User: The target is the F0F1 ATP synthase epsilon subunit from Lentisphaerota: MTFPFRILTPGGTIVGGDVTHVQVRTQVGSLGVMARHAPMVAACPAGLVRIQQEGGWVAFKTDDAVLTTDGTQATLLTAHAQYAGSHDGITP

The starting nanobody, numbered sequentially, is: QVQLQESGGGLVQAGSSLRLACAATGSFTSILPMGWYRQAPGKQRGMVAIIRDDGSINYADSVKGRFTISRDNAKNTVYLQMNSLKPEDTATYYCHARVFIRRGRDLYLKIYWGQGTQVTVSS

Predicted complex (target, then binder):
Amino acid sequence: MTFPFRILTPGGTIVGGDVTHVQVRTQVGSLGVMARHAPMVAACPAGLVRIQQEGGWVAFKTDDAVLTTDGTQATLLTAHAQYAGSHDGITP
Amino acid sequence: QVQLQESGGGLVQAGSSLRLACAATGSFTSILPMGWYRQAPGKQRGMVAIIRDDGSINYADSVKGRFTISRDNAKNTVYLQMNSLKPEDTATYYCHARVFIRRGRDLYLKIYWGQGTQVTVSS
């Protein structure tokens, strides 16, 4: 099951397309978001955001962020985000 | 728009070699990992070989030592040298790429597949 994910910044939007999993860190630990996750808002200190797509994981380094989801899509709001690599070949 | 064009498939006897090529064309900012998946009739599509933008490579266990992936960044092309082919290598081979596409201020992370090239290995 996939859902749309995007990262919104003042400089533009990174559109991650359809993803199966979004992993962030919050003040209380790691948080994973998948399709049909209950609606939520989480504060995410600066660090890595990882998304799982077909073919593997992709990571972005972000400033402090807010992650929101309504169960059908997820959005990360941050001042800056940059590509931080991919980890293809980590698939079942 | 991005297109992946495969070439180099065919029908060969067991023990033979083939070389596949996949060229990426179109409007894109960068290509990240690029490589090959294959699908035999009645089976799921599986990874064969992936080469990443940093040059690191993964192979499926079933092809290690026989297949070699390489990349020509100037031509946005990956190659798969397939040696010591076996009947179980028979499949449609699909090129796969993850790319960034910039449209205005927005950056799109997209996955593309080629249309596939048939490799058939007879005993």

Model: All structures and outcomes here are computed predictions, with none measured in an experiment.

User: I'm worried R105H might wreck binding. Should I be?

Model: No, predicted binding stays about the same. R105, in CDR3, hydrogen bonds to the backbone of target P10 and G11. The shorter histidine only grazes target G11, G12 and T13, and binder D106 stops packing on T13. Those bonds appear dispensable, but nothing is gained, so the start remains the running best.

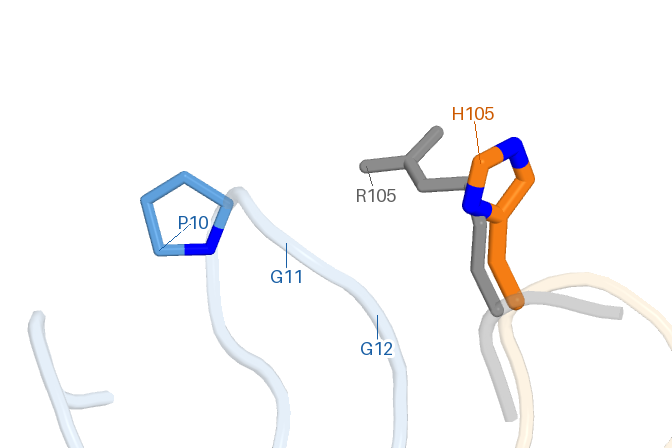
R105H beside target P10, G11 and G12, with the old side chain gray, the new one orange and target residues blue. Dashes in these pictures mark polar contacts in a single prediction; the description keeps to bonds found in a majority of the models.

User: What would you expect P33A/I50S/L107Q to do to binding strength?

Model: Probably strengthen it, and this variant becomes the running best. In CDR1, A33 largely gives up proline's packing on target D88. In CDR2, I50 hardly reached D88, whereas serine packs against it and donates a hydrogen bond, a natural match for a carboxylate. In CDR3, Q107 keeps leucine's backbone bonds to target T13 and V15. The new bond may help, but no substitution can be credited alone.

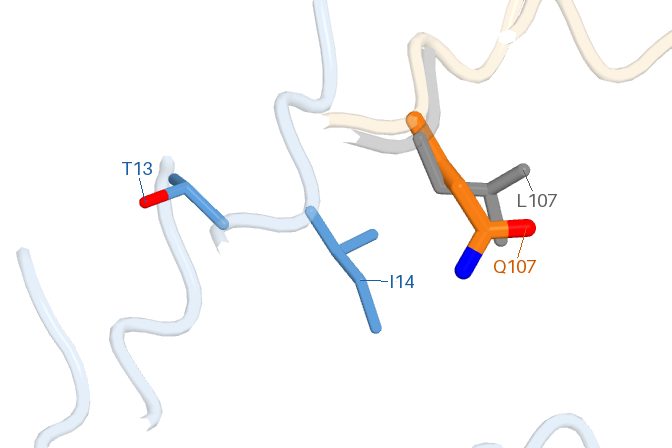
L107Q beside target T13 and I14.

User: Say we engineer Q107I into the binder. Gain, loss, or no real change?

Model: No real change is predicted, so Q107 stays. Both residues pair with the target strand at T13 and V15 through the backbone, which plausibly explains why the side chain matters little in this variant.

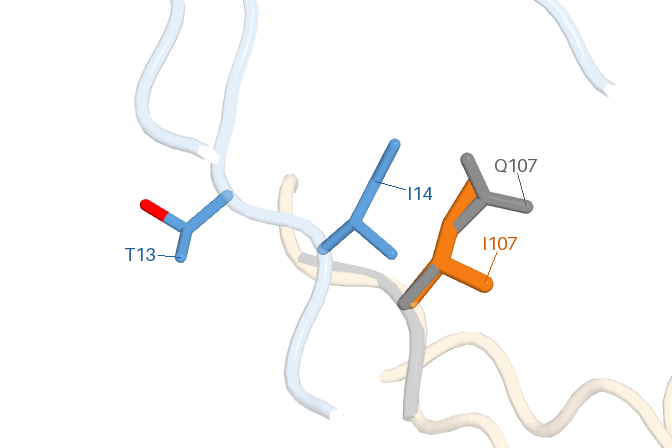
Q107I beside target T13 and I14.

User: Weaker or stronger: the binder with R52I?

Model: Much stronger, by prediction, and it becomes the running best. In CDR2, R52 was packing on target S86, while isoleucine packs on D88. Binder D53 now packs on and hydrogen bonds to target Y83, and binder H96 bonds to the backbone of target E54. A compact side chain may let these neighbors settle closer than the long arginine allowed.

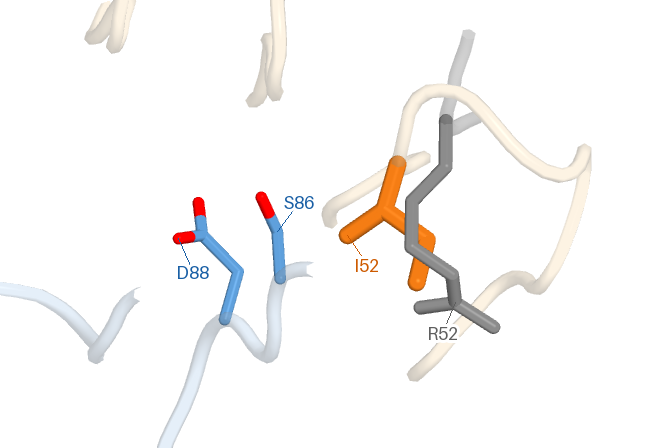
R52I beside target S86 and D88.

User: Should I worry that L109I might wreck binding?

Model: No, it seems to leave modelled binding alone, and L109 stays. This CDR3 leucine packs on target I51, Q53 and V58, while its backbone bonds to V15, G17 and Q53. Isoleucine keeps those bonds and packs on target I14, V58 and F60 instead, though binder I111 loses contact with target D18. Either aliphatic side chain seems to suit this largely hydrophobic patch.

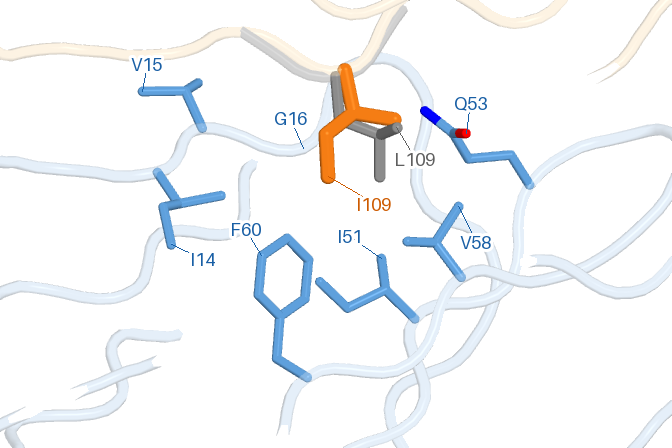
L109I among target I14, V15, G16, I51, Q53, V58 and F60.

User: What should L32N/K110F/I111H do to binding, if anything?

Model: Weaken it greatly, the predictions say, so it is set aside. In the running best, CDR1's L32 packs on target Y83. In CDR3, K110 just brushes target Q53, and I111 packs on D18, Q53 and E54. The variant has no reliable bound structure. Making two hydrophobic contact residues polar may be costly, but the three effects cannot be separated.

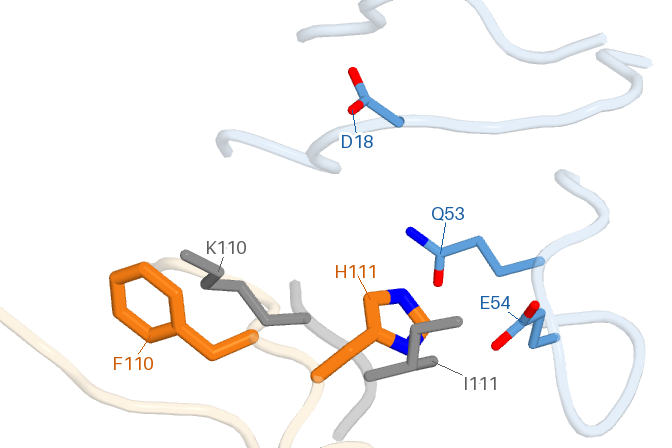
I111H and K110F near target D18, Q53 and E54.

User: Say we introduce R98G/F100Y/R105Y. Gain, loss, or no real change?

Model: A large predicted loss, so none is kept. All three lie in CDR3. R98 hydrogen bonds to target Q53 and the G55 backbone, packs on G56 and forms a salt bridge with D88. F100 packs on target F60 and Y83, and R105 bonds to the P10 backbone. The variant cannot be placed with confidence, leaving the responsible substitution unclear.

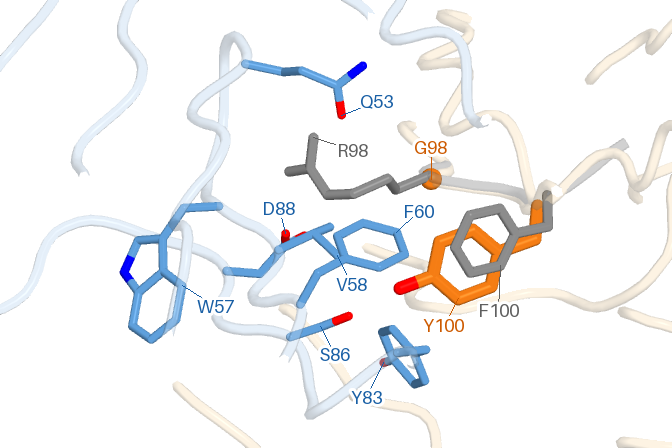
R98G and F100Y laid onto the running best's pose, with target Q53, W57, V58, F60, Y83, S86 and D88.

User: Weaker or stronger with R98E?

Model: Far weaker in the prediction, so R98 stays. Glutamate loses arginine's contacts, instead packing on target V58 and hydrogen bonding to Y83 and S86 as the binder shifts. Binder F100, L109 and W113 gain contacts, but binder Y37 loses its bond to target G55, and binder D53 lets go of Y83. An acid probably fits poorly near target E54 and D88, and it cannot donate arginine's hydrogen bonds.

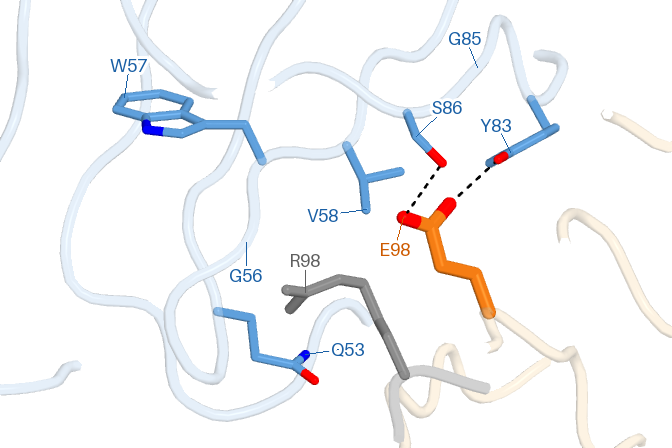
R98E among target Q53, G56, W57, V58, Y83, G85 and S86.

User: I'm worried about R98Y. Could it wreck binding?

Model: Yes, binding is predicted to worsen sharply, with no dependable pose, and R98 stays. Tyrosine can donate a hydrogen bond, but its rigid, neutral ring probably cannot reach target Q53, G55 and D88 together as arginine does.

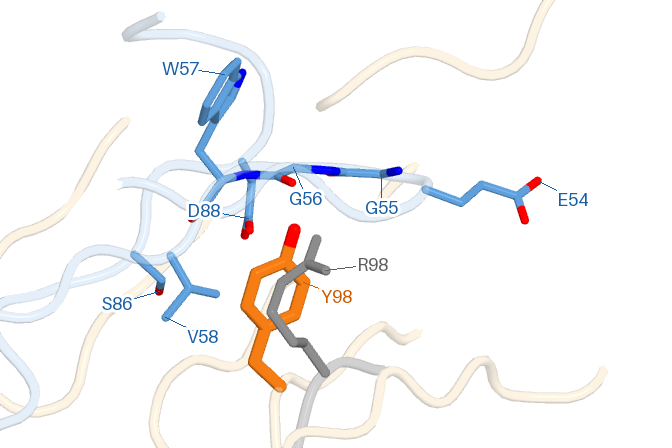
R98Y near target E54, G55, G56, W57, V58, S86 and D88.

User: What would you expect from R98G alone?

Model: Much weaker predicted binding, so it is dropped. No convincing complex emerges. Glycine removes the side chain that reached target Q53, G55 and D88, and may loosen CDR3 too. It could account for the earlier triple variant's loss, leaving F100Y and R105Y unresolved.

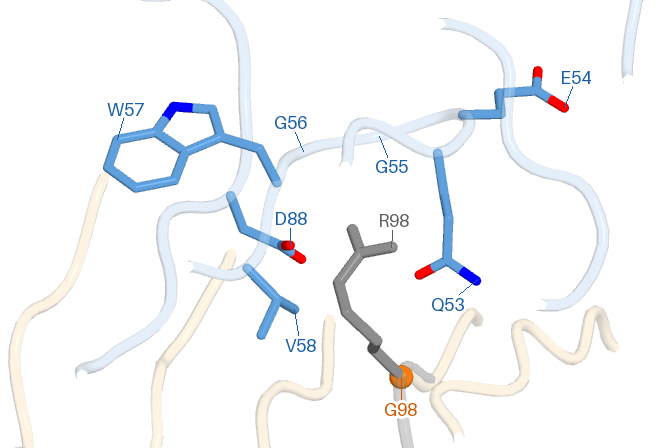
R98G laid onto the running best's pose, with target Q53, E54, G55, G56, W57, V58 and D88.

User: Say we build in L32F/S50W/Y108K. Gain, loss, or no real change?

Model: A large loss is predicted, and the running best stands. Beforehand, L32 packs on target Y83, S50 lightly touches target D88 and G89, and CDR3's Y108 packs on target V15. Afterwards, the binder's placement is uncertain. Larger rings could crowd the interface and lysine could suit valine poorly, but these effects are entangled.

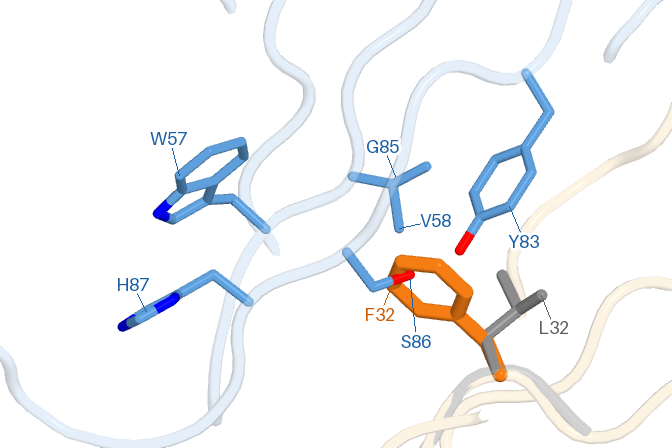
L32F laid onto the running best's pose, with target W57, V58, Y83, G85, S86 and H87.

User: Is the binder weaker or stronger with L109D?

Model: Far weaker, as modelled, so L109 stays. No trustworthy pose is found. Aspartate would put a charge where leucine packs against target I51 and V58, and shedding water there without a compensating partner is probably expensive.

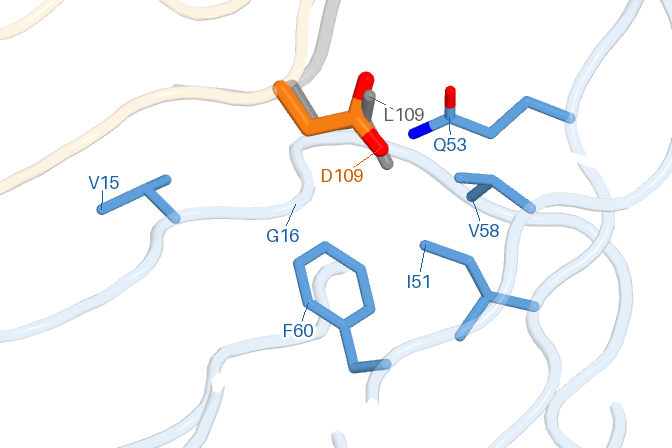
L109D near target V15, G16, I51, Q53, V58 and F60.

User: Might R98F wreck binding?

Model: Yes, predicted binding falls steeply, and it is not kept. The complex again cannot be modelled confidently. Phenylalanine offers bulk but no side-chain hydrogen bonds for target Q53 or G55. With glutamate, tyrosine and glycine also faring badly, the site seems to need arginine's long, positively charged hydrogen-bond donor.

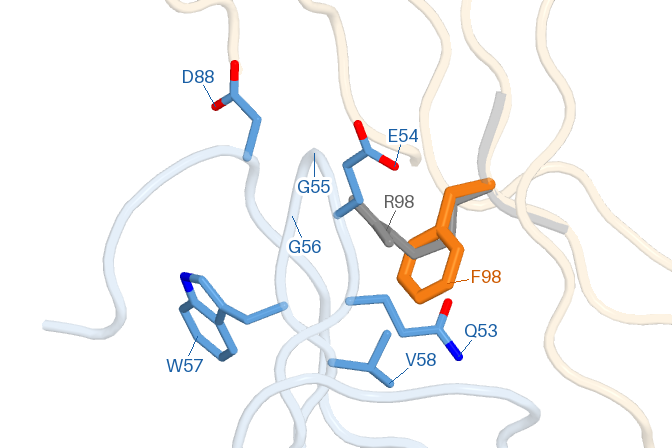
R98F near target Q53, E54, G55, G56, W57, V58 and D88.

User: What do you expect L109H to do to binding strength?

Model: Weaken it greatly, by prediction, so leucine stays. Histidine keeps the backbone bonds but packs on target F60 and Y83 instead of I51, Q53 and V58. Binder F100 loses target F60, and binder D53 loses Y83, despite new contacts from binder R105 and Q107. The polar ring seems to disturb packing that leucine and isoleucine both support.

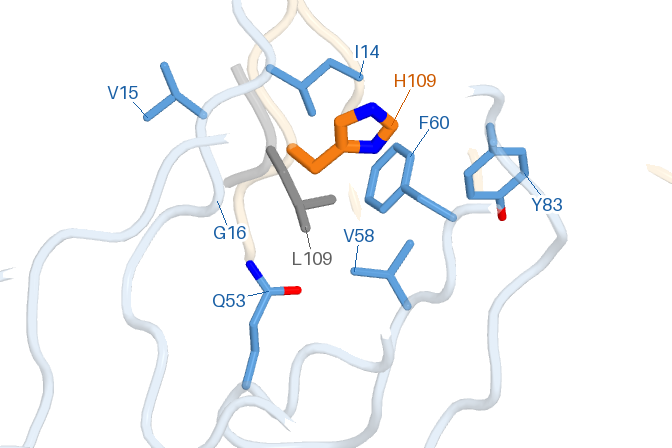
L109H among target I14, V15, G16, Q53, V58, F60 and Y83.

User: Suppose we make Y108F. Gain, loss, or no real change?

Model: No real change in predicted binding, so Y108 stays. Both rings pack on target V15, suggesting that the hydroxyl adds little.

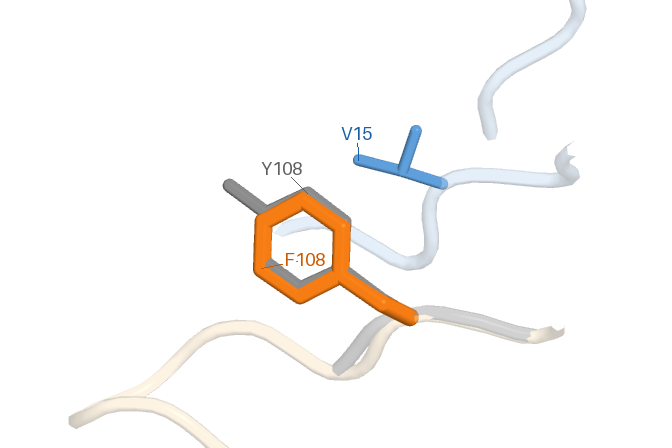
Y108F beside target V15.

User: Weaker or stronger: the binder with L32R?

Model: Much weaker, according to the prediction, so L32 stays. Arginine still packs on target Y83, but binder D53 loses its hold on that ring, and binder R98 stops packing on target G56. Binder W113 gains a bond to target E54. A long, charged side chain here probably upsets the arrangement around Y83.

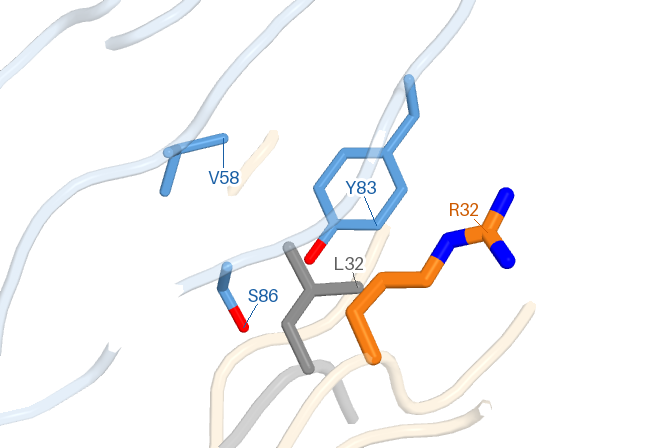
L32R near target V58, Y83 and S86.

User: Should I worry about Q107I now that the binder carries I52?

Model: No, it is predicted to enhance binding and becomes the running best. The backbone bonds to target T13 and V15 persist. Elsewhere, binder S50 and N58 gain hydrogen bonds to target D88, and binder I52 packs on S86, while R98 loses its salt bridge. Isoleucine favors strand geometry, which may help, but the local contacts do not explain the gain. Since it made little difference before R52I, its effect may depend on the background.

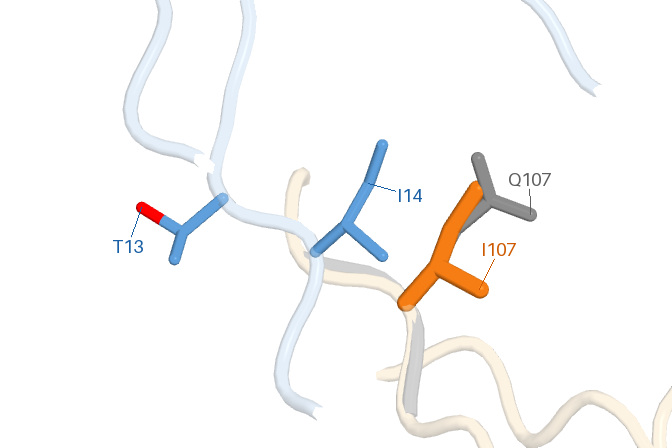
Q107I beside target T13 and I14.

User: Which design is best overall, and what does this target want?

Model: The best carries P33A/I50S/R52I/L107I relative to the start, and has a confidently modelled interface and far better predicted binding: QVQLQESGGGLVQAGSSLRLACAATGSFTSILAMGWYRQAPGKQRGMVASIIDDGSINYADSVKGRFTISRDNAKNTVYLQMNSLKPEDTATYYCHARVFIRRGRDIYLKIYWGQGTQVTVSS

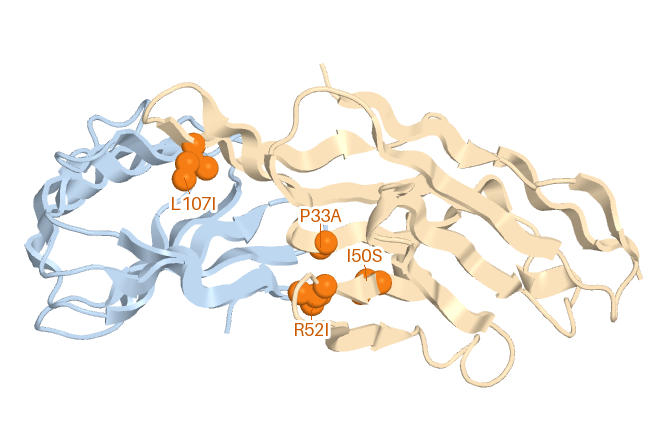
The whole final complex, with the target pale blue, the binder pale orange and side chains that differ from the start as orange spheres.

The predictions favor a CDR3 whose backbone at 107 and 109 pairs with target T13, V15 and G17. They favor isoleucine at 107 in this background, either tyrosine or phenylalanine at 108, and leucine or isoleucine at 109 against the patch around target V58. Arginine is preferred at 98, bonding to target Q53 and the nearby backbone, even without its D88 salt bridge.

Around target Y83, the favored design keeps binder L32, D53 and F100, though of these only L32 is varied alone. Compact I52 sits against target S86 and H87, while binder S50 and N58 supply hydrogen bonds to D88. Position 105 tolerates histidine in the starting design. The predictions argue against replacing R98, putting aspartate or histidine at 109, or having arginine at 32 or 52.